# Antibody Fv variants against a Collinsella HicA family toxin

The target was a HicA family toxin from a Collinsella type II toxin-antitoxin system.

Target sequence: MPLSYQELIEEIFAHGGTFVRHGRSHDQYASASGEPIWVPRHRGDAPKGLERKVFKQLRLGEQGLRRVK

Starting Fv, numbered sequentially along each chain: VH: EVQLVQSGAEVKKPGESLKISCKGSGYSFTRSWIGWVRQMPGKGLEWMGIIYLRYGTKRYSPSFQGQVTISADKSITTAYLQWSSLKASDTAMYYCARVRITRGIDYWGQGTLVTVSS VL: DIVMTQTPLSSPVTLGQPASISCRSSQSLVGGGNKNYLSWLQQRPGQPPRLLIYDASTRASGVPDRFSGSGAGTDFTLKISRVEAEDVGVYYCMQYIQIPFTFGGGTKVEIK

Co-folded model of the target and the binder:
Amino acid sequence: MPLSYQELIEEIFAHGGTFVRHGRSHDQYASASGEPIWVPRHRGDAPKGLERKVFKQLRLGEQGLRRVK
Amino acid sequence: EVQLVQSGAEVKKPGESLKISCKGSGYSFTRSWIGWVRQMPGKGLEWMGIIYLRYGTKRYSPSFQGQVTISADKSITTAYLQWSSLKASDTAMYYCARVRITRGIDYWGQGTLVTVSS
Amino acid sequence: DIVMTQTPLSSPVTLGQPASISCRSSQSLVGGGNKNYLSWLQQRPGQPPRLLIYDASTRASGVPDRFSGSGAGTDFTLKISRVEAEDVGVYYCMQYIQIPFTFGGGTKVEIK
């Protein structure tokens, strides 16, 4: 079952992410290590490709945080 | 219907430990957070911290980091707020709330009054 | 942390007359989805807070239409078009654009 854009944003925060700024067509979030994550401004279900990309970024951000500490 | 039911009022002495609970019911808890809010007598609302029930991820307000422990048991949809050593200044009403980062706070518990006096 | 400043601190109002409460944030509350991440909460005497308005202007379910929210960016207003006895209490604005969430200091609405 695909995540909605709202649920994807909840997952970003659940993995230590933050909101950074509102962009032209995308919103910028940051991973736990501060790496940018771009999410299109849409309602409904997020595309599977976007979901996979964002979760990959979230996992890398958590790894980066551990190494940097 | 979404409901948040908190454990009952507590009267404690300084130095004692305490763990209060917030049990959610209803079917809208997927990908949501439970937050804790303090209200000291006669004062406003203070955000303490938040926990994502799905993973147990927690985020504290800086002034509460290290002062309390937020935890959860997702199998019973329950969040906890815990002190290892209470102070008289911990006397307050404590609310839990359901949070979605994209929508804010939509439901509040009834509150747990904690009184700490020597 | 984002500072939320509410005015007035107290709003005594004649029954049936309007009330207006202001909230200013130290940073823009425009966030994801091009929305204003601002809520208004009501706390009646002896009760927990309850959500009135989210996204700056959207009424929560079951909230009477005499409550309206407006504003954008850093300046927001809650209006009660005709104050009723049940509207007595303290009103808080709250930002949820970033963690930690922060509240305004509250505005006490009372009947004079």
């Amino acid at each position: 079952m695909p995540l909605s854009y709202q649920e994807l944003i909840e997952e970003i925060f659940a993995h230590g992410g933050t909101f950074v700024r509102h962009g032209r067509s995308h919103d910028q979030y940051a991973s736990a290590s501060g790496e940018p994550i771009w999410v299109p401004r849409h309602r409904g279900d997020a595309p599977k490709g976007l979901e996979r990309k964002v979760f990959k970024q979230l996992r890398l951000g958590e790894q980066g945080l551990r190494r940097v500490k | 219907e979404v409901q948040l039911v908190q454990s009952g009022a507590e009267v404690k002495k300084p130095g004692e430990s305490l763990k209060i609970s917030c049990k959610g019911s209803g079917y809208s808890f997927t990908r949501s957070w439970i937050g804790w809010v303090r209200q000291m007598p006669g004062k406003g609302l203070e955000w303490m911290g938040i926990i994502y029930l799905r993973y147990g991820t927690k985020r504290y307000s800086p002034s509460f980091q290290g002062q309390v422990t937020i935890s959860a048991d997702k199998s019973i949809t329950t969040a906890y707020l815990q002190w290892s050593s209470l102070k008289a200044s911990d006397t307050a009403m404590y609310y839990c709330a359901r949070v979605r980062i994209t929508r804010g706070i939509d439901y509040w518990g009834q509150g747990t009054l904690v009184t700490v006096s020597s | 942390d984002i500072v939320m400043t509410q005015t007035p601190l107290s709003s005594p109002v004649t029954l049936g007359q309007p009330a207006s409460i202001s909230c200013r944030s130290s940073q823009s509350l425009v966030g994801g989805g091009n929305k204003n991440y601002l809520s208004w909460l009501q706390q009646r005497p002896g009760q927990p807070p309850r959500l009135l308005i989210y996204d700056a202007s959207t009424r929560a379910s079951g909230v009477p239409d005499r409550f309206s929210g407006s504003g954008a960016g850093t300046d927001f207003t809650l209006k009660i078009s005709r104050v009723e006895a049940e509207d007595v209490g303290v009103y808080y604005c709250m930002q949820y654009i970033q963690i930690p969430f922060t509240f305004g200091g509250g505005t006490k609405v009372e009947i004079k």

All structures and binding effects here were inferred by computation, not observed.

1. Light V30Y was predicted to be helpful. The valine, in CDR-L1, had only grazed target F19 and H22, whereas the tyrosine rested against H22. Its larger, flat ring probably suited a histidine that valine could hardly reach. This mutant became the incumbent, the best design so far.

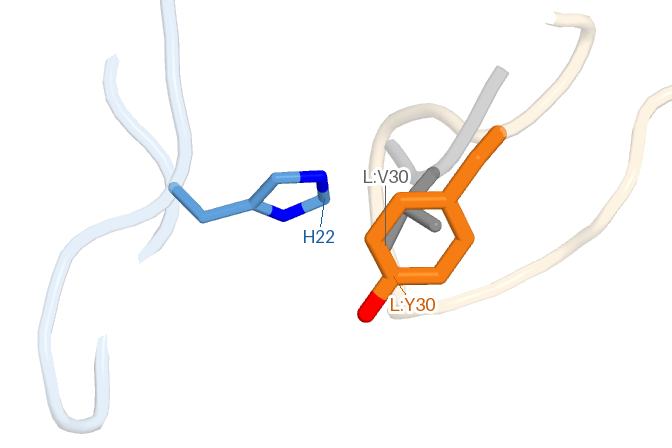
Light V30Y beside target H22, with the old side chain gray, the new one orange and the target blue. Throughout, dashed lines are the polar contacts of just the one model drawn; the description keeps to bonds found in a majority of the models.

2. With light Y30N, predicted affinity fell. The asparagine made no lasting contact with the target, and two nearby hydrogen bonds disappeared: light G33 backbone to target D27, and light N34 to target H22. The ring may therefore have helped seat the surrounding loop, and Y30 stayed.

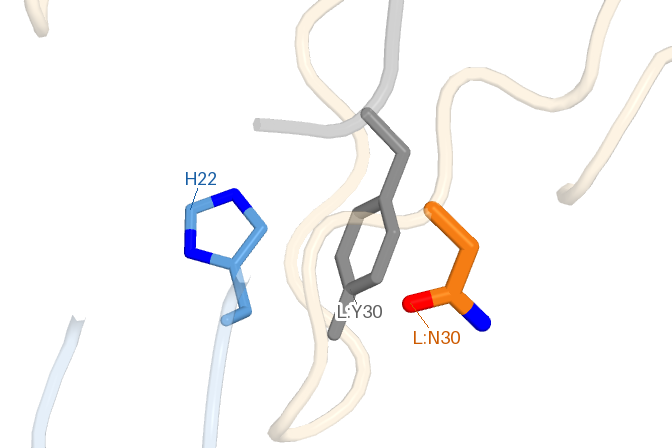
Light Y30N, shown with target H22.

3. Heavy T57V+I101M was predicted to be very harmful and was dropped. In the incumbent, T57 in CDR-H2 hydrogen-bonded to the backbone of target A14, while I101 in CDR-H3 lay against target E10 and F13. Valine lacks threonine's hydroxyl, but the mutant could not be placed reliably on the target, and this pair alone could not assign the blame.

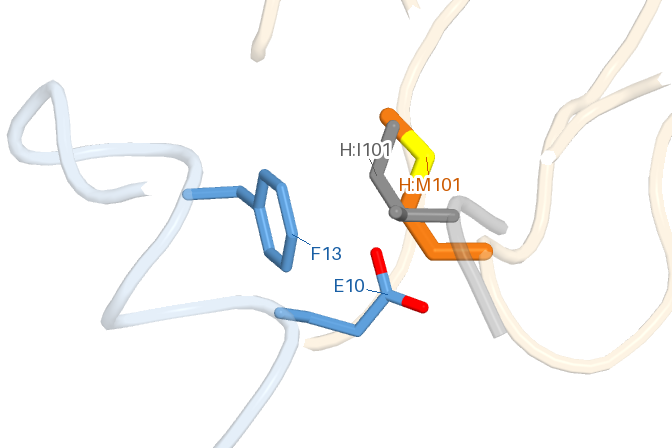
Heavy I101M laid onto the earlier design's pose, with target E10 and F13.

4. Heavy F29S + light G33Q raised predicted affinity, and both replacements were carried forward. Heavy position 29 had no stable target contact before or after. Light Q33 kept glycine's backbone hydrogen bond to target D27, while its side chain met target I9 and R41 and hydrogen-bonded to the backbone of P40 and H42. Light N34 lost its bond to target H22. Glutamine's reach and amide offered a plausible explanation, though neither replacement was tested alone.

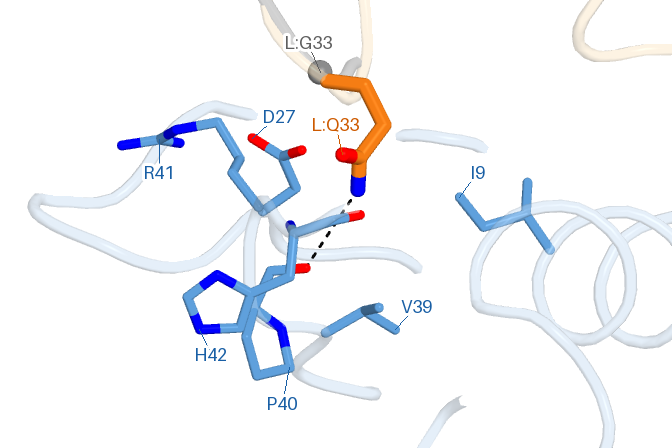
Light G33Q among target I9, D27, V39, P40, R41 and H42.

5. Heavy R31S+I101E left predicted affinity about level, so the incumbent stood. In CDR-H1, R31 had touched target L3 and E7 and formed a salt bridge with E11; serine did none of this. Heavy position 101 left target E10 and F13 and made a backbone hydrogen bond to H22. Because the Fv sat differently on the target, the tie did not show that the old contacts were dispensable.

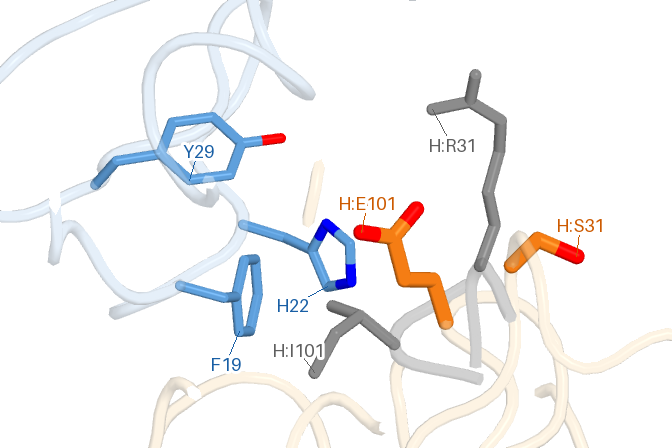
Heavy R31S+I101E with target F19, H22 and Y29, the old binder laid onto the new pose.

6. For heavy Y55T + light G31F, predicted affinity fell steeply. Heavy Y55 had hydrogen-bonded to target E11 and covered E11, A14 and H15, and the light G31 backbone had bonded to target H22. Threonine may have been too short, or phenylalanine too bulky for a glycine-rich loop. With no trustworthy model of the complex the cause stayed open, and neither replacement was kept.

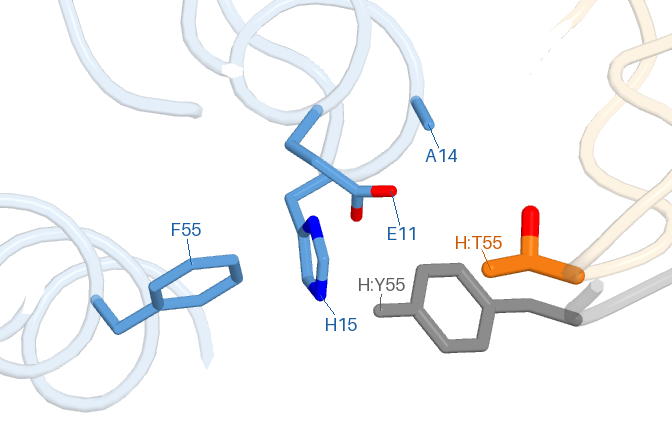
Heavy Y55T near target E11, A14, H15 and F55.

7. Heavy I101M alone was predicted to be harmless, but did not displace the incumbent. Methionine, another hydrophobic residue, preserved the backbone hydrogen bond to target E10 and the contact with E10 and F13. This cast suspicion on heavy T57V in mutant 3, although the incumbent had changed in between.

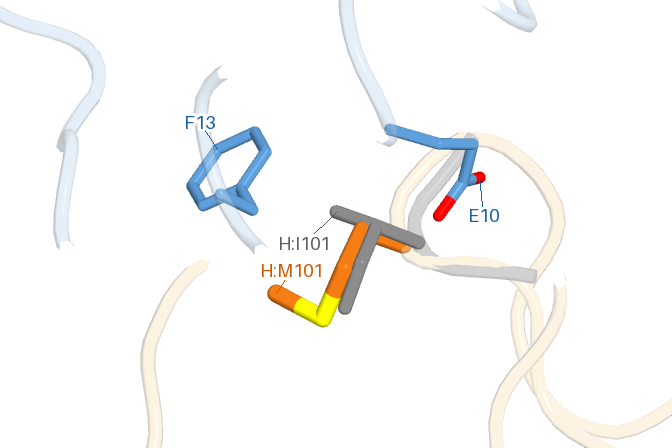
Heavy I101M beside target E10 and F13.

8. Heavy R31L lowered predicted affinity and was discarded. Arginine's salt bridge to target E11 and its contacts with L3 and E7 gave way to a faint touch on E7. A long, positive side chain seemed a better match for these two glutamates than a shorter, nonpolar one.

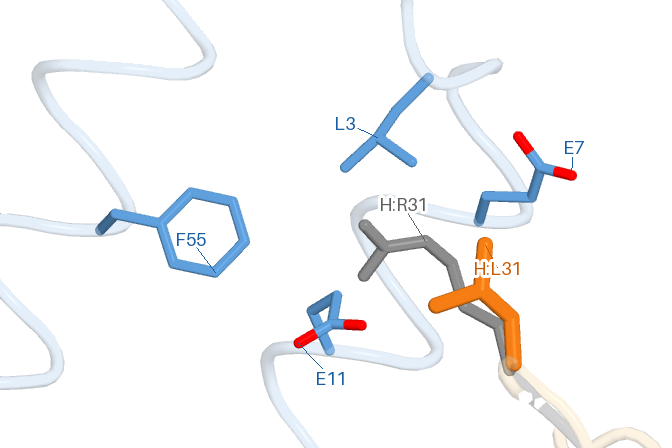
Heavy R31L with target L3, E7, E11 and F55.

9. Heavy W33R was predicted to be severely harmful, and no dependable binding arrangement emerged. The CDR-H1 tryptophan had hydrogen-bonded to target E10 while lying against F13 and A14. Arginine can also donate hydrogen bonds, but probably could not substitute for the broad ring on that nonpolar stretch of helix. W33 remained.

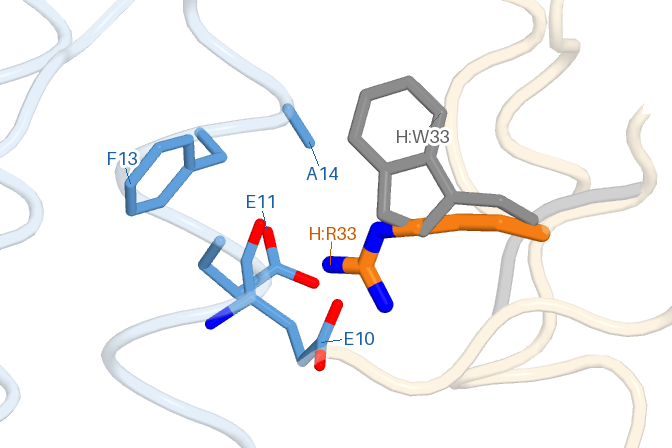
Heavy W33R laid onto the earlier design's pose, with target E10, E11, F13 and A14.

10. With heavy R100Y, predicted affinity rose, giving a new incumbent. The CDR-H3 arginine had only brushed target E10, with no salt bridge despite their opposite charges. Tyrosine settled against that glutamate, suggesting that close fit mattered more here than charge.

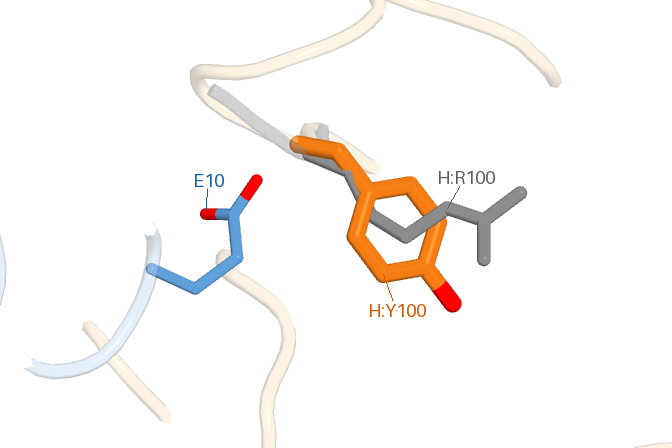
Heavy R100Y next to target E10.

11. Heavy Y52F + light Q33Y brought a large fall in predicted affinity and was set aside. The Fv adopted a different position. Heavy Y52 had hydrogen-bonded to target E11 and touched E11 and A14, whereas phenylalanine met F13. Light Y33 still touched target R41 but lost glutamine's contacts with I9, D27 and P40. Both positions gave up hydrogen bonds, so either could have been responsible.

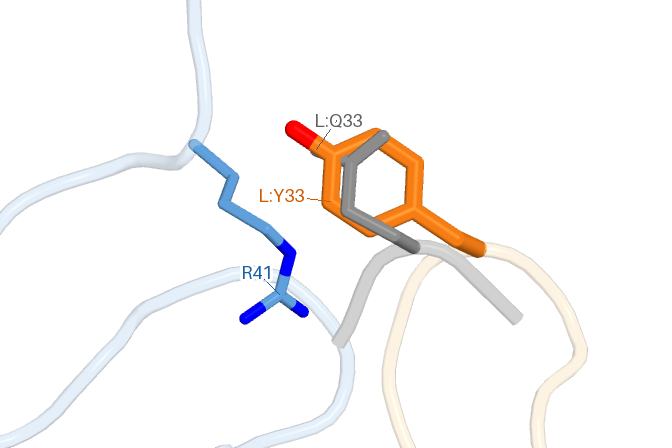
Light Q33Y with target R41, the old binder laid onto the new pose.

12. Heavy W33K + light G31L was predicted to be strongly harmful, and the incumbent held. In a rearranged complex, the lysine formed a salt bridge with target E11 in place of tryptophan's contacts with E10, F13 and A14. The leucine touched target F13, and glycine's backbone bond to H22 was gone. As in mutant 9, a positive charge appeared to be a poor exchange for the ring, though the light replacement may have contributed.

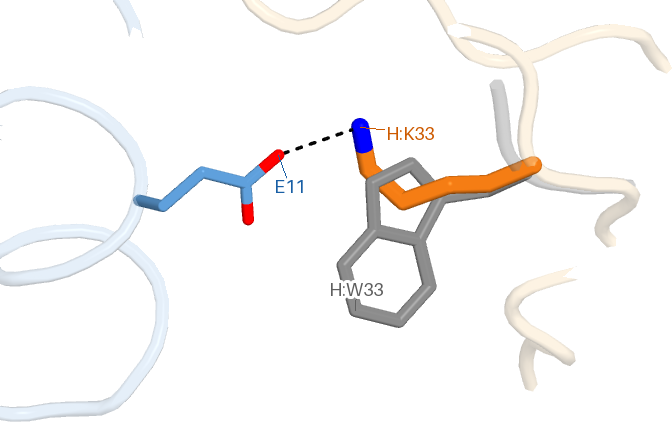
Heavy W33K with target E11, the old binder laid onto the new pose.

13. Heavy I101M, now next to heavy Y100, left predicted affinity essentially unchanged and was not adopted. Methionine retained the backbone bond to target E10 and the contact with F13. It no longer pressed against E10, and heavy T102 lost touch with target Q6, apparently at little net cost.

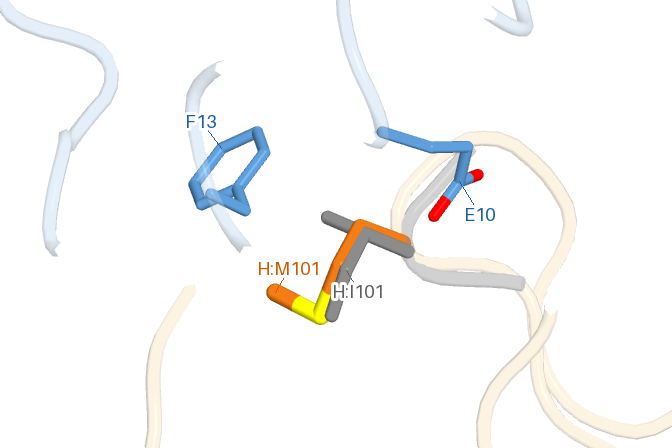
Heavy I101M, drawn with target E10 and F13.

14. After heavy Y52L + light G32F, predicted affinity fell sharply. Leucine lost tyrosine's hydrogen bond to target E11 and scarcely reached A14. Light G32 had skimmed target F19, H22, D27 and Y29, while phenylalanine sat against I9, F13 and Y29. Heavy R54 gained contacts with target R67 and V68, but heavy R31 left target L3, and heavy W33 and T57 lost their hydrogen bonds to target E10 and A14. The new contacts seemingly could not repay those losses, and the pair was rejected.

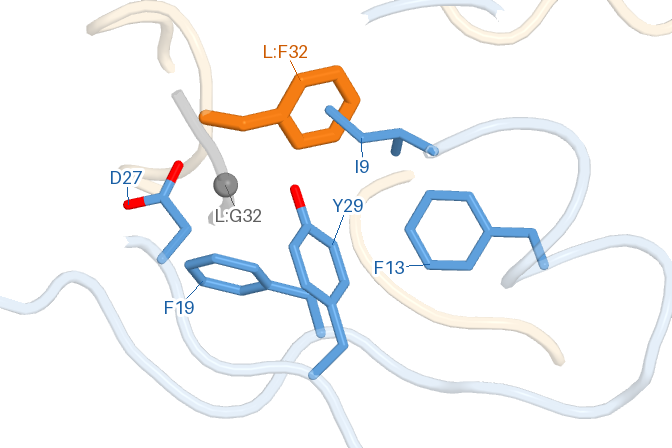
Light G32F among target I9, F13, F19, D27 and Y29.

15. Heavy Y52F by itself was predicted to be very harmful, so tyrosine stayed. Removing just the hydroxyl removed the hydrogen bond to target E11, and the Fv shifted, leaving the ring against E10 and A14. Light Q33 gained a bond to target R41 and light Y37 met target H22, but heavy Y100 came away from target E10, and heavy T102 from Q6 and I9. The hydroxyl probably helped align the Fv, and its absence could also account for mutants 11 and 14.

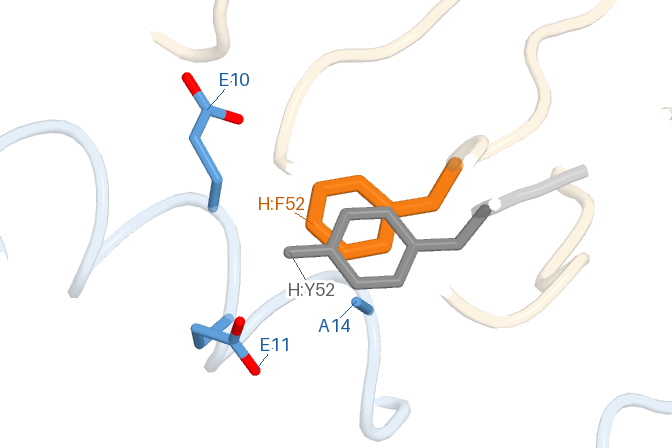
Heavy Y52F beside target E10, E11 and A14.

16. Heavy I101M + light Y37R was predicted to be helpful and became the incumbent. Methionine again kept the backbone bond to target E10 and the contact with F13. Since it had made no difference alone in mutant 13, the gain likely depended on light Y37R. The contacts did not explain why: neither residue at light position 37 steadily touched the target, heavy T57 lost its bond to target A14, and light Q33 no longer lay against target R41.

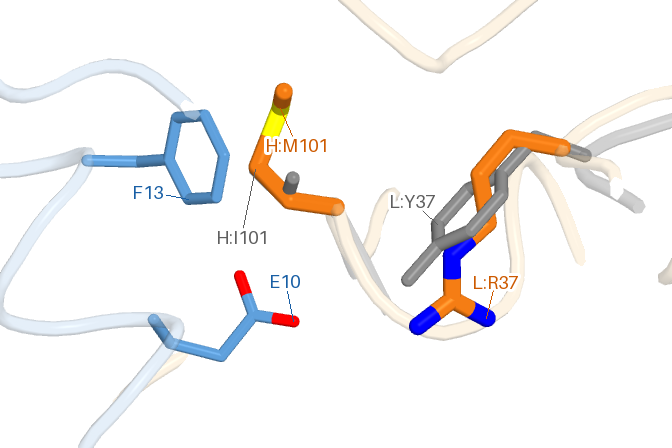
Heavy I101M + light Y37R, with target E10 and F13.

Mutant 16 was the best design overall, carrying heavy F29S+R100Y+I101M and light V30Y+G33Q+Y37R. Its predicted affinity was far above that of the starting Fv, and its interface was modelled with confidence.

Final sequence: VH: EVQLVQSGAEVKKPGESLKISCKGSGYSSTRSWIGWVRQMPGKGLEWMGIIYLRYGTKRYSPSFQGQVTISADKSITTAYLQWSSLKASDTAMYYCARVYMTRGIDYWGQGTLVTVSS VL: DIVMTQTPLSSPVTLGQPASISCRSSQSLYGGQNKNRLSWLQQRPGQPPRLLIYDASTRASGVPDRFSGSGAGTDFTLKISRVEAEDVGVYYCMQYIQIPFTFGGGTKVEIK

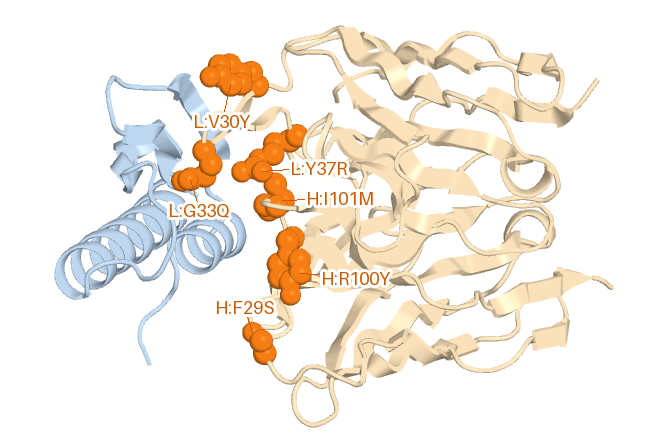
The whole final complex, with the target pale blue, the binder pale orange and side chains that differ from the start as orange spheres.

The predictions favored a heavy chain that met the target helix around E10, E11, F13 and A14 with aromatic side chains able to donate hydrogen bonds: W33, Y52 and, on less direct evidence, Y55. They also preferred a long, positive residue at heavy 31 and tyrosine over arginine at heavy 100. Isoleucine or methionine served at heavy 101, against target F13, while heavy T102, never replaced, added hydrogen bonds to target E10.

On the light chain, they favored a ring at position 30 against target H22. Glutamine at light 33 and arginine at light 37 were also favored, though each was tested only in a pair. The clearest things to avoid were removing the heavy Y52 hydroxyl, trading heavy W33 for a positive residue, and putting leucine at heavy 31 or asparagine at light 30. Heavy T57V and bulky residues at light 31 or 32 were suspect too, but appeared only alongside other replacements.